# Shaping a minibinder against a Fur family regulator

The surface covered by this binder was a patch of helices, loop and strand on a Fur family transcriptional regulator from Endozoicomonadaceae. Tyrosine and proline rings lay there alongside polar and positively charged side chains.

Target sequence: MLISQNSPDKPHNHNHCIQNALNEARALCQKQGVNLTPLREKILTIVWKNQQPIGAYDILAKLANQEAHRAQPPTVYRILGFLQKHGLVHKLPSINSYIGCSNPSVHAENSHWGCFFICNNCRTTIEVDSSEVTSSIQSCASRYDFSLSSSPIELTGLCHTCSNNKPSHD

Starting minibinder, 86 residues long: MDLSPRQVRVALRRHLKDAEKYIREVKEADPDITPEDRVKMLAWFLEQAKDRRVRRRFLESGVWRLLEDPDDPAVQAFVARALAAQ

This is the structural model for those sequences.
């Protein structure tokens, strides 16, 4: 077991082949009998391309800049609800924002919740993909006869950059 | 943006109608919206109104009380700061 202190390249910086992610999202939606409409795809793409979690009103701003269409707040909230329900994004309640799900096919059944480290200063967010963490939490829940929900686990702190630039009092 | 007094009244009436409709629809789409989302929604509506008099009267109308918890301190603090800035 080696918890890497040498972080590999962040996949989010290279868009992780957005087209492949969209193809997977379409396949997942088709399997679930729902439609990933063009606006749903556009909002999903905005969430995936953003390097940090993004809120509904920042999505509104990006839609206005990218397209002539002017989506309204209720439409964006309904689409984010759809994307969350079908396992394509995670809502991070602590910061009222959404982040793309790195493995949507696993999360569609409430069988896997995300674990996230969130920087208190710059909002840099790391999705923790560790079977050791997931298995340990599930084992613990089993010992207490507890059924875990699909809500994400949010752990806050300081990223490396912000920790090095920390003022005299945090 | 040099609106006449009549144009301010027309813009305000439309703005209030849109805000009431959209606030209700957002609440229906996400029953668990947070105080921070409520503040962002109010800020969004203020940014749609370019005339300072429309923004001030919109805030004074109290339409933001259509949010689920209108007595939330964060919403009240935002409105107080926004009024002072107009």
């Amino acid at each position: 077991m080696l918890i890497s202190q040498n972080s590999p390249d962040k996949p989010h910086n290279h868009n992780h082949c957005i087209q492949n992610a969209l193809n997977e999202a379409r396949a997942l939606c088709q399997k679930q009998g729902v439609n990933l409409t063009p606006l749903r795809e556009k909002i999903l793409t905005i969430v995936w391309k953003n390097q940090q979690p993004i809120g509904a009103y920042d999505i509104l701003a990006k839609l206005a800049n990218q397209e002539a269409h002017r989506a309204q707040p209720p439409t964006v909230y309904r689409i984010l609800g759809f994307l969350q329900k079908h396992g394509l994004v995670h809502k991070l309640p602590s910061i009222n924002s959404y982040i793309g799900c790195s493995n949507p096919s696993v999360h569609a059944e409430n069988s896997h919740w995300g674990c996230f480290f969130i920087c208190n200063n710059c909002r840099t967010t790391i999705e923790v993909d560790s079977s050791e963490v997931t298995s340990s939490i599930q084992s613990c829940a089993s010992r207490y006869d507890f059924s875990l929900s699909s809500s994400p686990i949010e752990l806050t702190g300081l990223c490396h950059t912000c920790s090095n630039n920390k003022p005299s009092h945090d | 943006m040099d609106l006449s007094p009549r144009q301010v009244r027309v813009a305000l009436r439309r703005h209030l109608k849109d805000a009431e409709k959209y606030i209700r629809e957002v609440k229906e789409a996400d029953p668990d919206i947070t105080p921070e989302d409520r503040v962002k929604m109010l800020a969004w509506f203020l940014e749609q109104a370019k005339d300072r008099r429309v923004r001030r009267r919109f805030l004074e109308s109290g339409v933001w009380r259509l949010l689920e918890d209108p007595d939330d301190p964060a919403v009240q603090a935002f409105v107080a700061r926004a009024l002072a800035a107009q």

All structures, and every verdict on whether a change helped, hurt or left binding alone, came from computation rather than measurement. Each variant was built on the best design so far, called the baseline, and compared with it.

## The binder's second helix and the loop before it

The first variant combined I33T in the binder's loop with D37K in its second helix, and was computed to be unfavorable. One change made a hydrophobic side chain polar and the other reversed a charge. Neither the start nor the variant could be placed reliably on the target, so contacts offered no explanation.

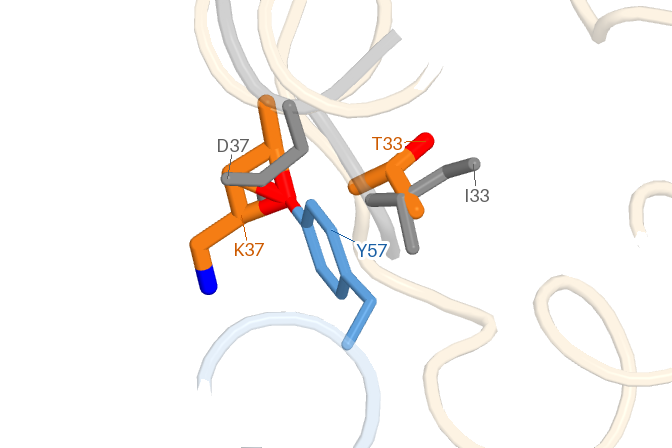
D37K and I33T near target Tyr57, with the old binder laid onto the new pose, old side chains in gray, new ones in orange and target residues in blue. Here and below, any dashes link polar atoms that lie close in one sampled model; the text counts only contacts that most of the models share.

W44Y, also in the second helix, was disfavored by the calculation. Tyrosine kept an aromatic ring but offered less surface than tryptophan. The binding geometry remained uncertain.

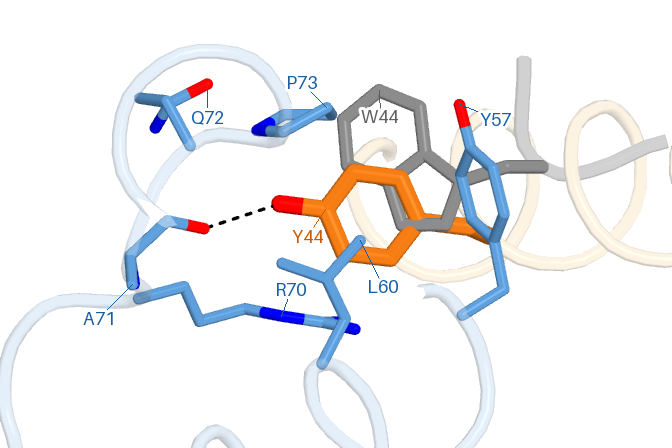
W44Y with target Tyr57, Leu60 and Arg70 through Pro73.

With W44I, predicted binding was again weaker. Both smaller replacements had fared poorly, suggesting that tryptophan's broad ring mattered, though there was no dependable pose to confirm it.

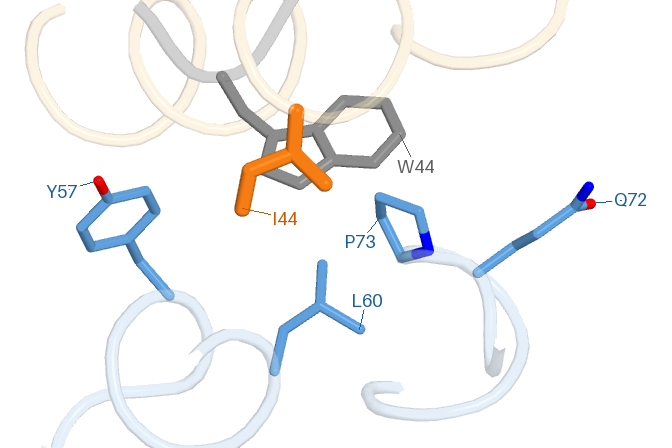
W44I with target Tyr57, Leu60, Gln72 and Pro73.

D30I, in the loop, was predicted to be tolerated, with no real gain. Trading a carboxylate for a branched hydrocarbon left the binder's placement unresolved, and the start remained the baseline.

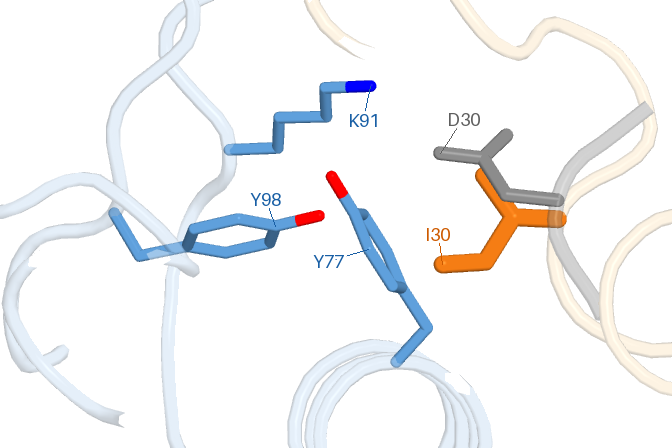
D30I with target Tyr77, Lys91 and Tyr98.

## The edge near target Arg70

K21R in the first helix and Q48D in the second were together computed to be favorable, and both entered the baseline. The binder now adopted a well-defined pose in which its Asp48 formed a salt bridge with target Arg70, while its Arg21 made no consistent target contact. The charge pair was a plausible contributor, but the changes came together, so neither could take the credit.

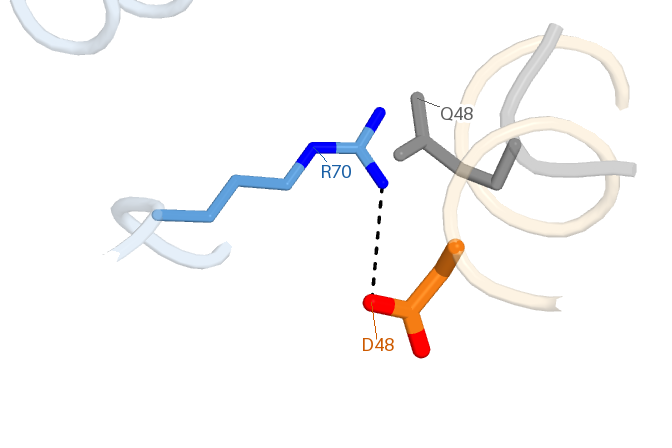
Q48D with target Arg70.

## Around target Tyr77

D30L was predicted to be damaging. In the new baseline, binder Asp30 rested against target Tyr77 and formed a salt bridge with target Lys91. Leucine could not supply that charge, and with it the binder no longer had a reliable pose.

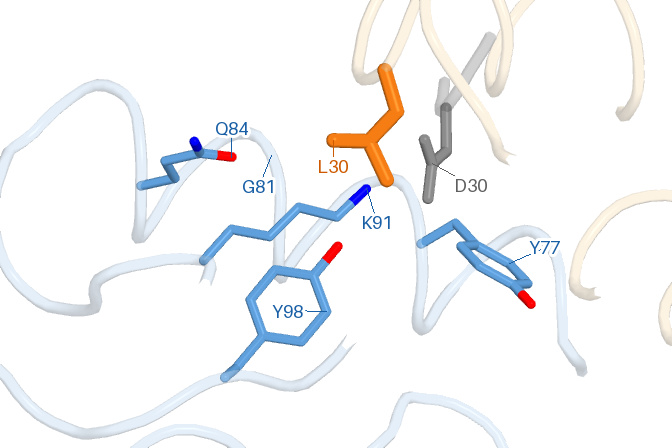
D30L with target Tyr77, Gly81, Gln84, Lys91 and Tyr98.

The calculation strongly disfavored D37W. Binder Asp37 had touched target Tyr57 while hydrogen bonding to target Tyr77 and Asn96. Tryptophan is much larger and cannot accept hydrogen bonds as a carboxylate does, and the variant could not be placed with confidence.

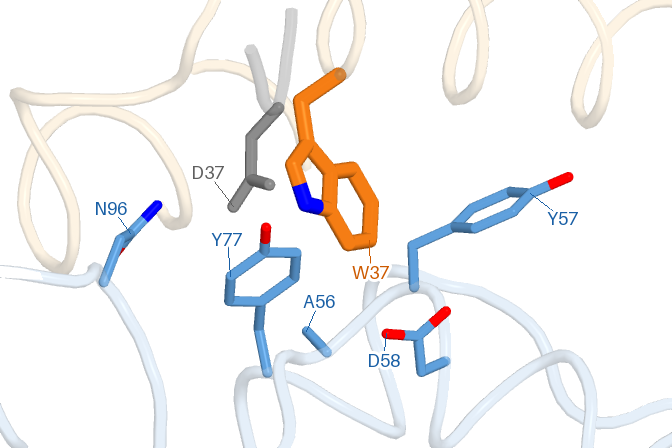
D37W with target Ala56, Tyr57, Asp58, Tyr77 and Asn96.

Predicted binding was also far weaker with D37M, and the pose was again uncertain. Methionine is slimmer and more flexible than tryptophan, so bulk alone seemed a less likely cause than losing aspartate's hydrogen bonds.

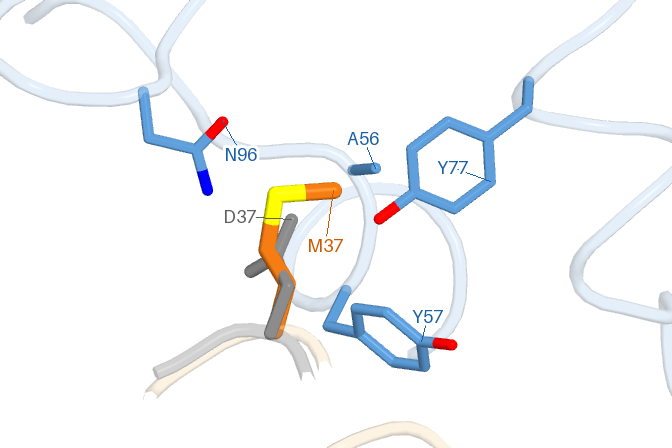
D37M, laid onto the earlier design's pose, with target Ala56, Tyr57, Tyr77 and Asn96.

D30A was predicted to be advantageous and was carried forward. Binder Ala30 kept the contact with target Tyr77 while giving up the salt bridge to target Lys91, and binder Trp44 gained a contact with target Leu60. The bridge was evidently dispensable. Since leucine had hurt, and isoleucine had brought no gain in the starting design, small size probably mattered more than hydrophobicity.

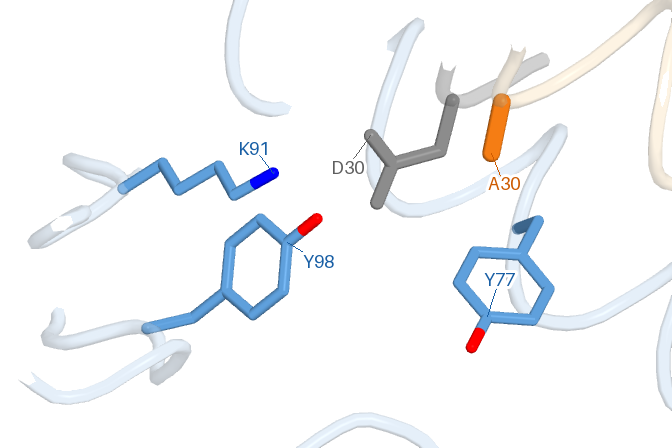
D30A with target Tyr77, Lys91 and Tyr98.

On this baseline, D37L was computed to be highly unfavorable. Leucine branches like aspartate but cannot make its hydrogen bonds to target Tyr77 and Asn96, and no trustworthy pose emerged. Every replacement of binder Asp37, including lysine in the earlier paired change, was consistent with a need for a short hydrogen bond acceptor.

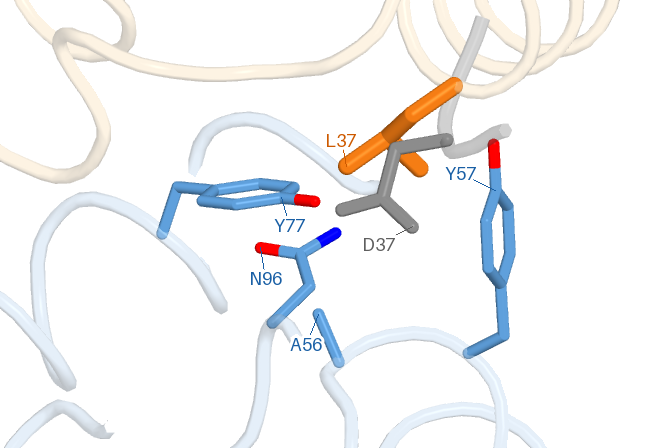
D37L with target Ala56, Tyr57, Tyr77 and Asn96.

## The target stretch from Arg70 to Pro74

Y22Q, in the first helix, made predicted binding far stronger and joined the baseline. Binder Tyr22 had lain against target Gln72 and Pro74, with a hydrogen bond to the former. Gln22 kept both neighbors but lacked that bond. Elsewhere, binder Glu36 gained a hydrogen bond to target Asn96, and binder Lys50 came close to the likewise positive target Arg70. The smaller side chain may have let the binder settle better, but these mixed contacts did not fully explain so large a gain.

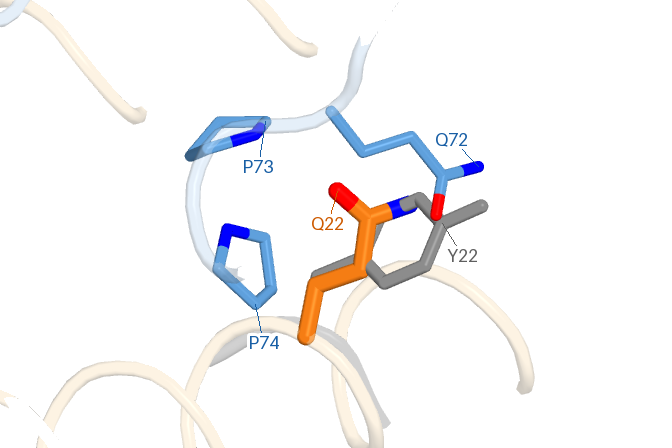
Y22Q with target Gln72, Pro73 and Pro74.

A49M, in the loop after the second helix, was computed to be about neutral and was not kept. Neither side chain engaged the target steadily. Binder Trp44 gained a backbone hydrogen bond to target Arg70, and binder Lys50 no longer sat near that arginine, without a clear net benefit.

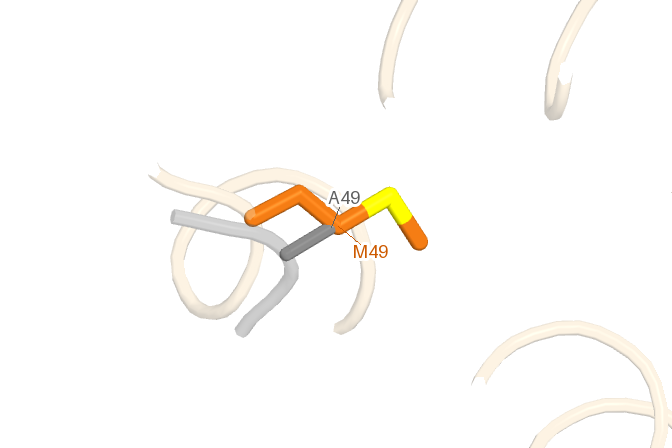
A49M, with no target residue close enough to be drawn.

The pair D48Q and D51S left predicted binding essentially unchanged, so the baseline stood. Binder position 51, in a loop, had no lasting target contact either way. Target Arg70 lost its salt bridge to binder Asp48 and its contact with binder Trp44, but was also freed of the nearby charge of binder Lys50. These effects may have offset one another.

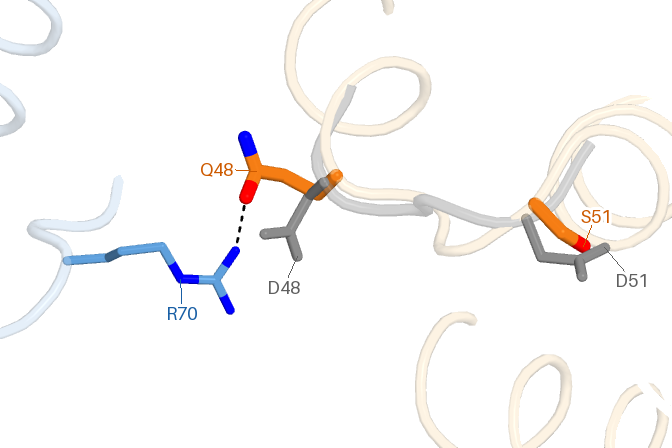
D48Q and D51S with target Arg70.

D48A alone was predicted to be tolerated, with little effect, and was not adopted. Alanine gave up both the salt bridge and the close contact with target Arg70. This cleaner comparison suggested that the bridge added little to this baseline, whatever its role when it first appeared.

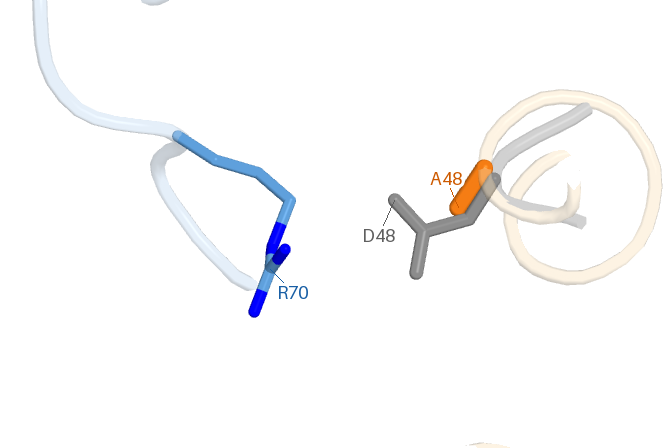
D48A with target Arg70.

## The helices facing target Tyr57 and Tyr77

A29L in the first helix, combined with K40W in the second, was disfavored by the calculation. Binder Leu29 kept alanine's contact with target Arg78 but touched target Pro74 instead of Tyr77. Where binder Lys40 had met only target Tyr57, tryptophan also reached target Ala56, Leu60, Pro73 and Tyr77. Meanwhile, binder Asp37 and Met41 lost contact with target Tyr57, and binder Glu36 lost its hydrogen bond to target Asn96. The added bulk probably displaced useful interactions, though neither change could be blamed alone.

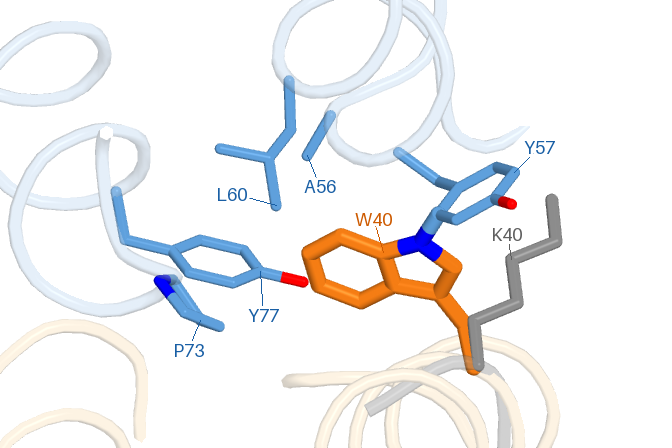
K40W with target Ala56, Tyr57, Leu60, Pro73 and Tyr77.

## The whole interface

The best design was the Y22Q variant, which also carried K21R, D30A and Q48D. Its interface was modelled with confidence, and its predicted binding was far stronger than that of the start.

Final sequence: MDLSPRQVRVALRRHLKDAERQIREVKEAAPDITPEDRVKMLAWFLEDAKDRRVRRRFLESGVWRLLEDPDDPAVQAFVARALAAQ

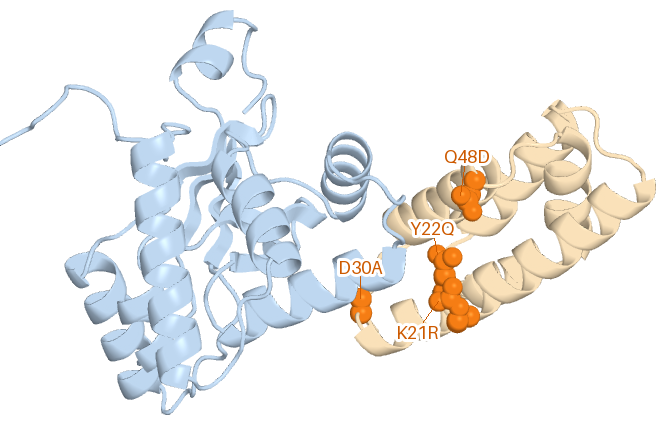
The final complex, with the target in pale blue, the binder in pale orange and side chains that differ from the start as orange spheres.

For this target, the predictions favored aspartate at binder position 37, hydrogen bonding to target Tyr77 and Asn96, and tryptophan at binder position 44, spanning target Tyr57, Leu60, Arg70, Gln72 and Pro73. They preferred glutamine to tyrosine at binder position 22, and a small alanine at position 30 against target Tyr77.

Several contacts that were never varied completed the modelled interface. Binder Val26 and Met41 covered target rings, binder Glu25 and Asp32 paired with target Arg78 and Lys91 respectively, and binder Thr34 and Glu36 hydrogen bonded to target Asn96. Binder positions 48, 49 and 51 appeared permissive.

The calculations argued against hydrophobic replacements for binder Asp37, smaller side chains at 44, leucine at 30, and enlarging 29 and 40 together. They favored a binder with one broad aromatic anchor, an intact set of hydrogen bonds, and compact side chains around target Tyr77.